A nanobody against a STAS/SEC14 domain-containing protein

The starting design was a 125-residue nanobody with no reliable modelled position on its target, a STAS/SEC14 domain-containing protein from Marinilabiliaceae. All structures and binding outcomes here were computed, not measured.

Target sequence: MDITVREDMMEIEIDRFVTIEDIVEAVNRYADGFDRLPSNHKLVINATKCRSNIRLRDLSKLDEVNRLLSERFDLLKVAILLSDPMYTAICMVYQQLIKSDRYFVQVFSTRSAAYSWLGKDVYSAKEC

Starting nanobody: EVQLVESGGGLVQPGGSLRLSCAASGFTFNLYILAWFRQAPGKEREGVSGILAAIGYTYYADSVKGRFTISSDNAKNTVYLQMNSLRPEDTAVYYCARDLTLSSSGLTASDAEYWGKGTLVTVSS

Co-folded model of the target and the binder:
Amino acid sequence: MDITVREDMMEIEIDRFVTIEDIVEAVNRYADGFDRLPSNHKLVINATKCRSNIRLRDLSKLDEVNRLLSERFDLLKVAILLSDPMYTAICMVYQQLIKSDRYFVQVFSTRSAAYSWLGKDVYSAKEC
Amino acid sequence: EVQLVESGGGLVQPGGSLRLSCAASGFTFNLYILAWFRQAPGKEREGVSGILAAIGYTYYADSVKGRFTISSDNAKNTVYLQMNSLRPEDTAVYYCARDLTLSSSGLTASDAEYWGKGTLVTVSS
């Protein structure tokens, strides 16, 4: 797992096999990892190298996770990078299942499109 | 202003323990990678351990796994390195850094944005 942190954004690259249970556990840890949350937070999940056994029928296992994320942040935007058409389709269904004005997920095929949606430059200079 | 201030270094005998502290200020501490690097005489600076508190992620170099423990106190904006079972090869100046990246293969000093001044650890009979 490779992590990049820049300003108010975090990018996590995942290059291993991932189950729906792994996602639920990771989200719970992420939501619990903040004692005081920023009002806005941006996350890029680069899953272009991921493999998974996730199916459409697994998306209902995310109902409680969606509720938690919708309540925990003032605004959370998650850009998911995918290259596989099947995982992309599953993620697009997940996008439509989220009913929140505080938690947003969007799938992208390129980092530049994801960063644009987040309002961030892809090649930001290092900060002092 | 981003500041990182290390403390806790000293002279210790082999097999002993030390706890290093890094007091951080000027940024949202738990959203950034906080790391310990060390530089022994005549050697390049190497990554020792890192933490990203927001996701509960910790990293240890193979040479220190099982002996060193990184932790944080978010209320005090402080990262700790508990160093147990110290060996002469652990002798180095230890630096706290705020790093941009943490990979499965480790920490990258060239990606560190900010550095503390360092604290000397000497392990000697």

Residues were numbered sequentially along each chain, not by an antibody scheme. Each mutant was made from, and compared with, the baseline: the best design up to that point.

The first mutant changed binder Leu31 to Asn and Ile33 to Leu in CDR1, and Leu100 to Lys and Leu102 to Asn in CDR3. None had defined contacts. Computed binding went down, and the placement stayed too uncertain to show why.

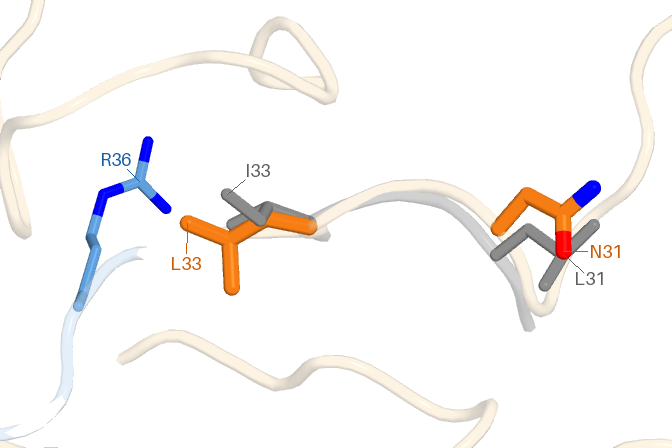
Leu31 to Asn and Ile33 to Leu, superimposed near target Arg36, with old side chains gray, new ones orange and target residues blue. These views use one predicted model apiece and draw its polar contacts as dashes; only those that persist from model to model count as bonds in the text.

Another mutant combined Leu52 to Val and Tyr57 to Asp in CDR2 with Thr101 to Tyr and Ala112 to Lys in CDR3, again without known contacts. The predicted effect was negative. No dependable pose emerged to explain it.

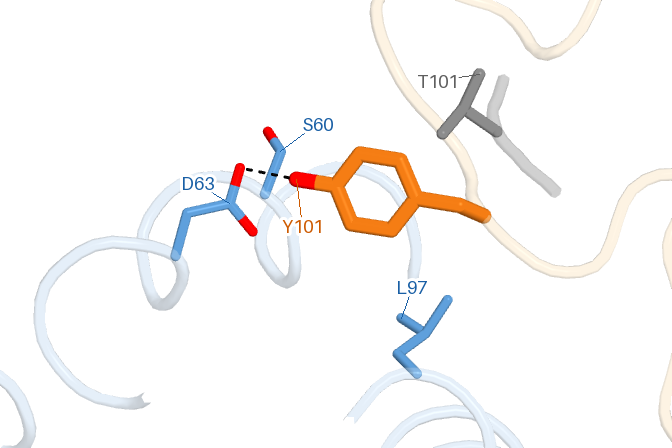
Thr101 to Tyr, superimposed near target Ser60, Asp63 and Leu97.

Ile55 to Leu in CDR2 was paired with Thr101 to Lys, neither old residue having an established partner. The pair was predicted to boost binding and became the baseline. The nanobody now had a defined pose, with Leu55 against target Met10 and Ile12, and Lys101 grazing target Ile3 and Thr4. Leucine may have suited that nonpolar patch, though the substitutions were not tested separately.

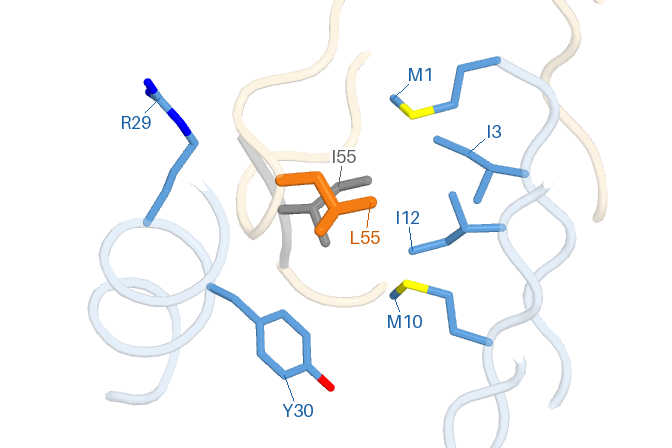
Ile55 to Leu, with target Ile3, Met10, Ile12 and Tyr30.

Next came Leu31 to Phe, Gly56 to Asp, Tyr57 to Phe and Leu102 to Ile. Leu31 had rested on target Phe34, Leu37 and Pro38, and Gly56 had brushed target Arg29. Tyr57 had touched target Met1 and Ile3, hydrogen-bonding to the Met1 backbone, while Leu102 had shared a backbone hydrogen bond with Ile3. Computed binding rose sharply, and all four were carried forward.

Phe31 reached target Val5, Asp8, Met9, Met10, Leu37, Pro38 and His41. Phe57 kept its packing without the hydrogen bond, and Ile102 kept its bond while adding packing on target Ile3. Binder Asp56 and Lys101 formed salt bridges with target Arg36 and Asp2, respectively. Better nonpolar filling and charge pairing may both have helped.

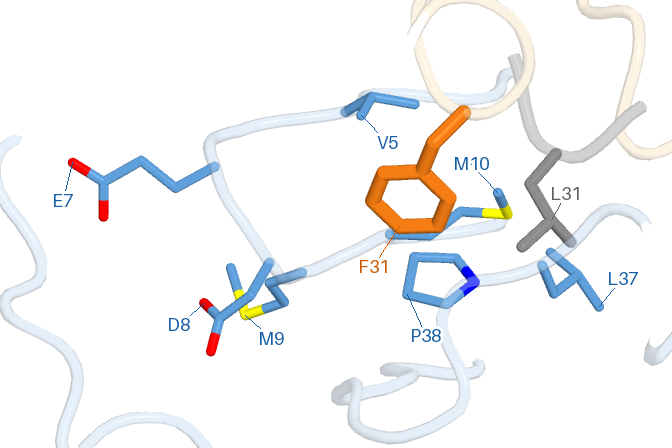
Leu31 to Phe, with target Val5, Met10, Leu37 and Pro38.

Binder Leu52, which lay against target Ile3, Val5 and Met10, was changed to Arg. This was expected to reduce affinity greatly. The pose became uncertain, probably because a charged group was poorly tolerated among those hydrocarbon-rich side chains.

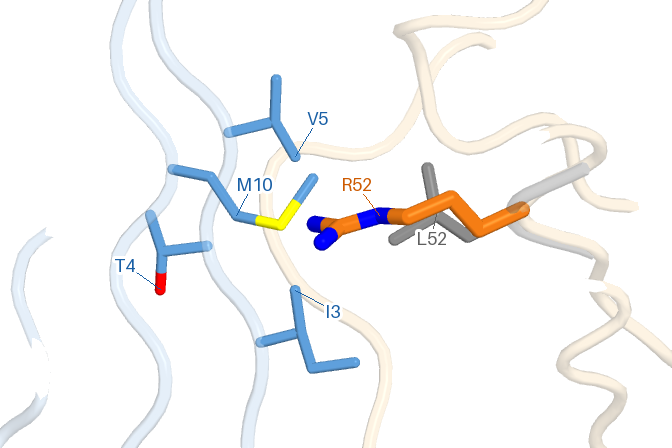
Leu52 to Arg, superimposed near target Ile3, Val5 and Met10.

The following mutant carried Phe31 to Tyr, Ile33 to Leu, Leu55 to Ile and Ile102 to Pro. Phe31 had occupied its broad pocket, Ile33 had touched target Val5, Leu55 target Met10 and Tyr30, and Ile102 had bonded to the target Ile3 backbone. Computed binding fell steeply, with no reliable placement. Proline cannot donate a backbone hydrogen bond, making it one suspect among the four.

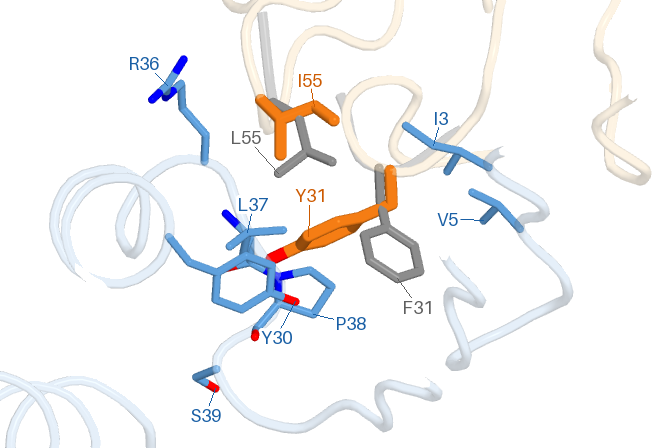
Phe31 to Tyr and Leu55 to Ile, superimposed near target Val5, Tyr30 and Leu37.

Phe31 to Leu, in the same pocket, was combined with Leu100 to Arg. Leu100 had packed on target Arg6 and made a backbone hydrogen bond with target Val5. The combination was predicted to diminish binding. Leu31 touched only target Pro38, Arg100 kept the bond but lost the packing, and binder Asp56 lost its salt bridge. An underfilled pocket and like charges near target Arg6 were both plausible causes.

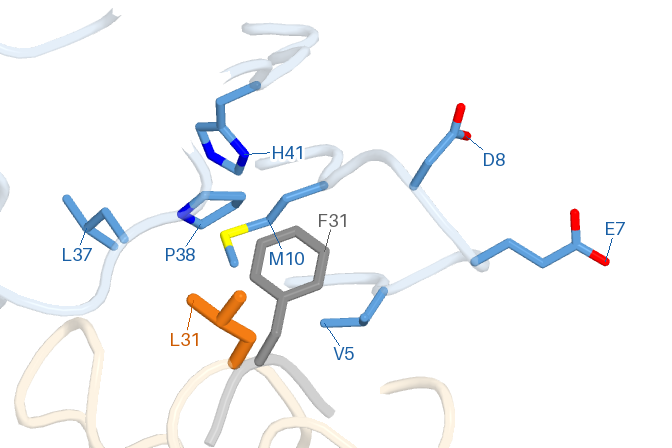
Phe31 to Leu, with target Val5, Met10, Leu37 and Pro38.

Leu52 to Tyr revisited the residue facing target Ile3, Val5 and Met10. The predicted effect was negative. Tyrosine kept those partners, and binder Ala54 gained a backbone hydrogen bond to target Arg36, but Phe31 lost target Met9, Met10 and His41. The bulkier ring may have nudged Phe31 partly out of its pocket.

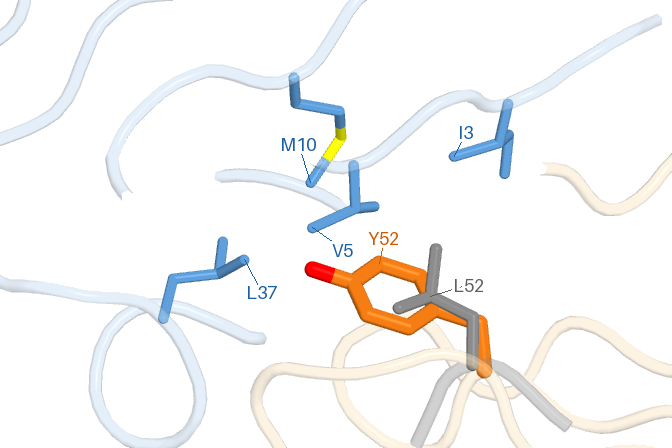
Leu52 to Tyr, with target Ile3, Val5, Met10 and Leu37.

Phe31 to Val altered only the residue spanning the pocket from target Val5 to His41. Computed binding dropped. Valine reached just target Leu37, suggesting that nonpolar character was insufficient here without size.

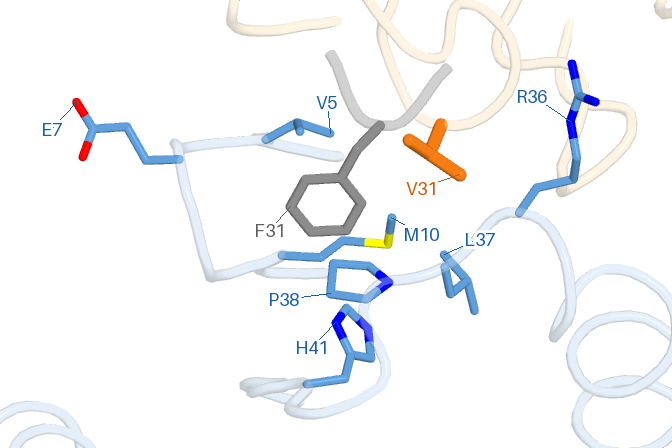
Phe31 to Val, with target Val5, Met10, Leu37 and Pro38.

Binder Lys101, salt-bridged to target Asp2, was changed to Asp. A large loss of affinity was predicted, and the pose was no longer dependable. Replacing an attraction with two neighboring negative charges was the likely reason.

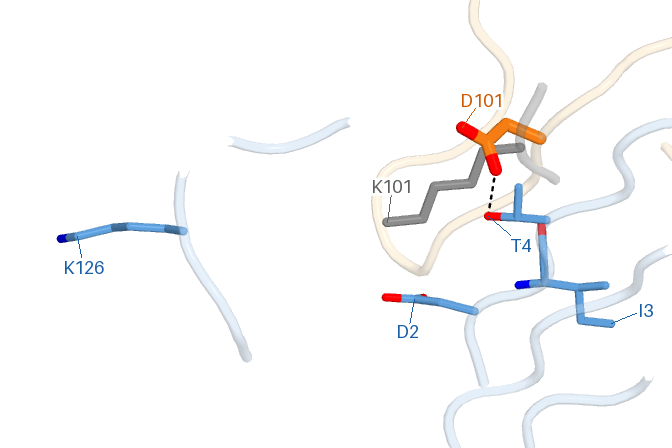
Lys101 to Asp, with target Asp2, Ile3 and Thr4.

Phe31 to Leu was then paired with Ala53 to Gly in CDR2. Phe31 had filled its pocket, whereas Ala53 had only skimmed target Arg36. The mutant was predicted to diminish binding strongly. Leu31 retained only target Leu37, Gly53 had no lasting contact, and binder Asn30 and Ala54 lost their packing on target Arg36 and Leu37. Glycine's flexibility may have compounded the loss of the ring.

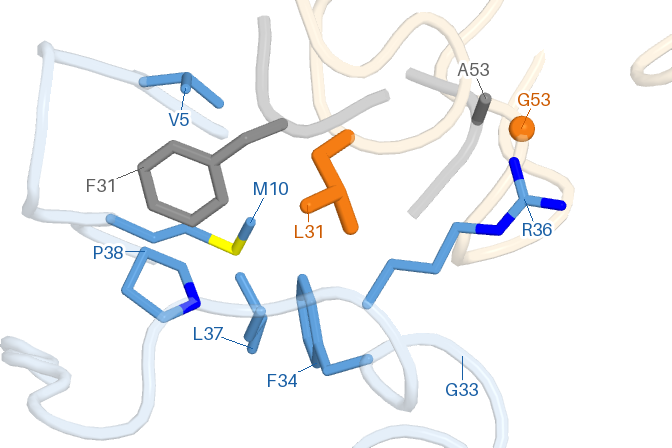
Phe31 to Leu and Ala53 to Gly, with target Met10, Arg36 and Leu37.

Thr28 to Ile changed a CDR1 residue that had no stable contact with the target. It was expected to enhance affinity greatly and joined the baseline. Ile28 packed on target Leu37 and Pro38, while binder Leu55 gained target Ile3 and Ile12. The added nonpolar contact apparently outweighed the loss of Ala54's packing and of Asp56's salt bridge to target Arg36.

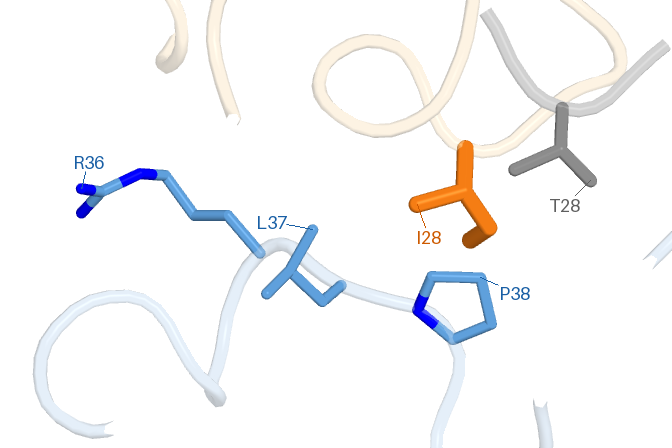
Thr28 to Ile, with target Arg36, Leu37 and Pro38.

In this baseline, binder Lys101 made only glancing contact with target Ile3 and Thr4. It was changed to His. Computed binding went up, and the substitution was kept. His101 packed against target Asp2 and hydrogen-bonded to it, perhaps because a shorter, stiffer side chain held its donor in place more readily.

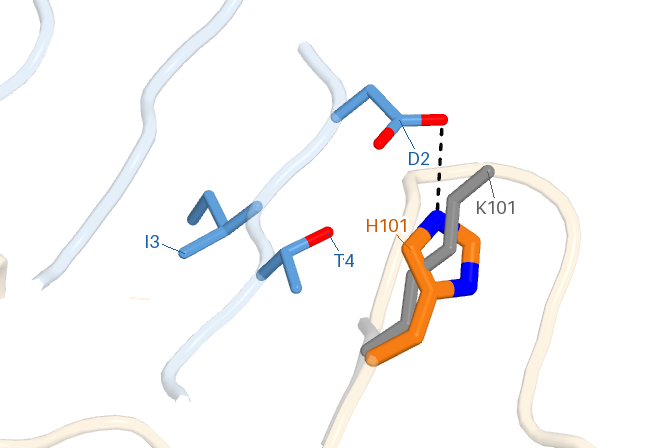
Lys101 to His, with target Asp2, Ile3 and Thr4.

Ile33 to Leu was tried with Leu55 to Thr. Ile33 had touched target Val5, and Leu55 had covered target Ile3, Met10, Ile12 and Tyr30. The predicted effect was strongly negative, leaving no credible pose. Small, polar threonine probably covered that patch poorly, although Leu33, never tested alone, could have contributed.

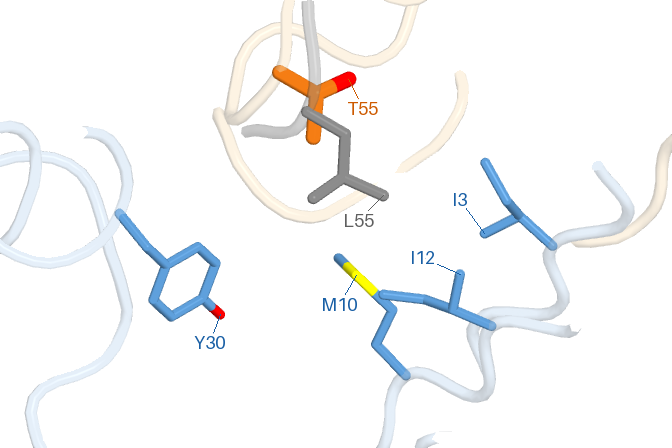
Leu55 to Thr, superimposed near target Ile3, Met10, Ile12 and Tyr30.

Another mutant combined Ile28 to Thr, Asn30 to Arg, Phe31 to Lys and Leu100 to Ser. Ile28 and Phe31 had shared target Leu37 and Pro38, Asn30 had touched target Arg36, and Leu100 had engaged target Val5 and Arg6. Computed binding fell heavily, and the placement became unreliable. Lost nonpolar packing and added positive charge near target Arg36 could each have mattered.

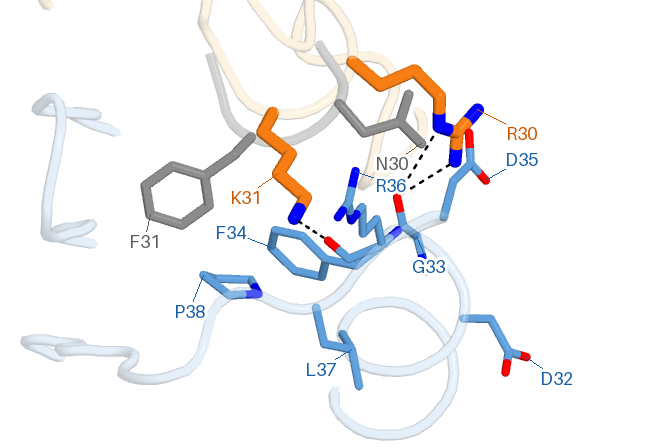
Phe31 to Lys and Asn30 to Arg, with target Arg36, Leu37 and Pro38.

Leu100 to Val shortened the binder residue that packed on target Arg6 and bonded to the target Val5 backbone. This was expected to reduce affinity. Val100 lost both interactions and merely grazed target Ile3 and Thr4. Binder Ser104 gained a backbone hydrogen bond to target Asp2, but His101 lost its own bond to that residue. Branching close to the backbone may have shifted CDR3.

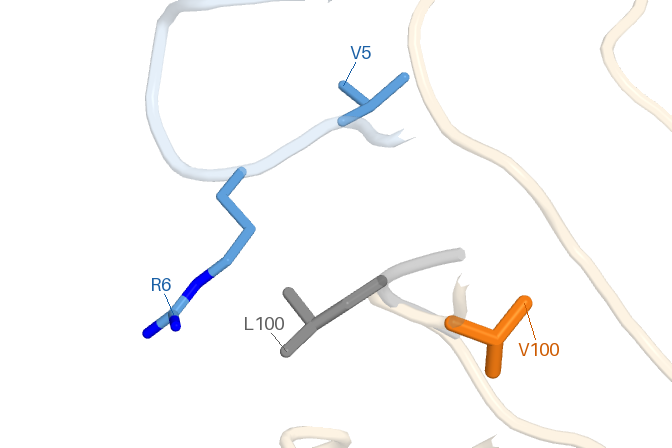
Leu100 to Val, with target Val5 and Arg6.

The best design overall was therefore the His101 mutant, which also carried Ile28, Phe31, Leu55, Asp56, Phe57 and Ile102. It had a confidently modelled interface and far stronger predicted binding than the start.

Final nanobody: EVQLVESGGGLVQPGGSLRLSCAASGFIFNFYILAWFRQAPGKEREGVSGILAALDFTYYADSVKGRFTISSDNAKNTVYLQMNSLRPEDTAVYYCARDLHISSSGLTASDAEYWGKGTLVTVSS

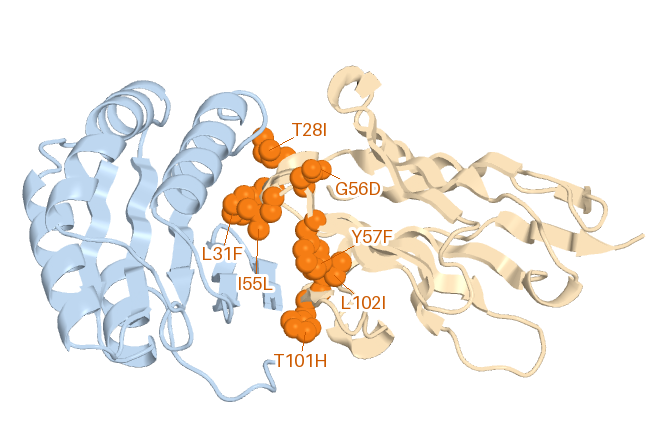
The whole final complex, with the target pale blue, the binder pale orange and side chains differing from the start as orange spheres.

The predictions favored a binder that paired its backbone with the target's N-terminal strand and covered the nonpolar surface beside it. In CDR3, Leu100, Ile102 and Ser104 made backbone hydrogen bonds with target Val5, Ile3 and Met1. Leucine was preferred to valine at binder position 100, and histidine did best at 101, opposite target Asp2. CDR1 was best served by a large aromatic Phe31 between target Val5, Met10, Leu37 and Pro38, with a nonpolar Ile28 alongside. In CDR2, leucines at 52 and 55 suited the patch around target Ile3 and Met10. Binder Asp56 ended up paired with target Arg29, though its own contribution was never isolated.

The predictions disfavored smaller side chains at binder position 31, charge or extra bulk at 52, and an acid at 101. Threonine at 55 and proline at 102 also looked risky, but appeared only alongside other substitutions.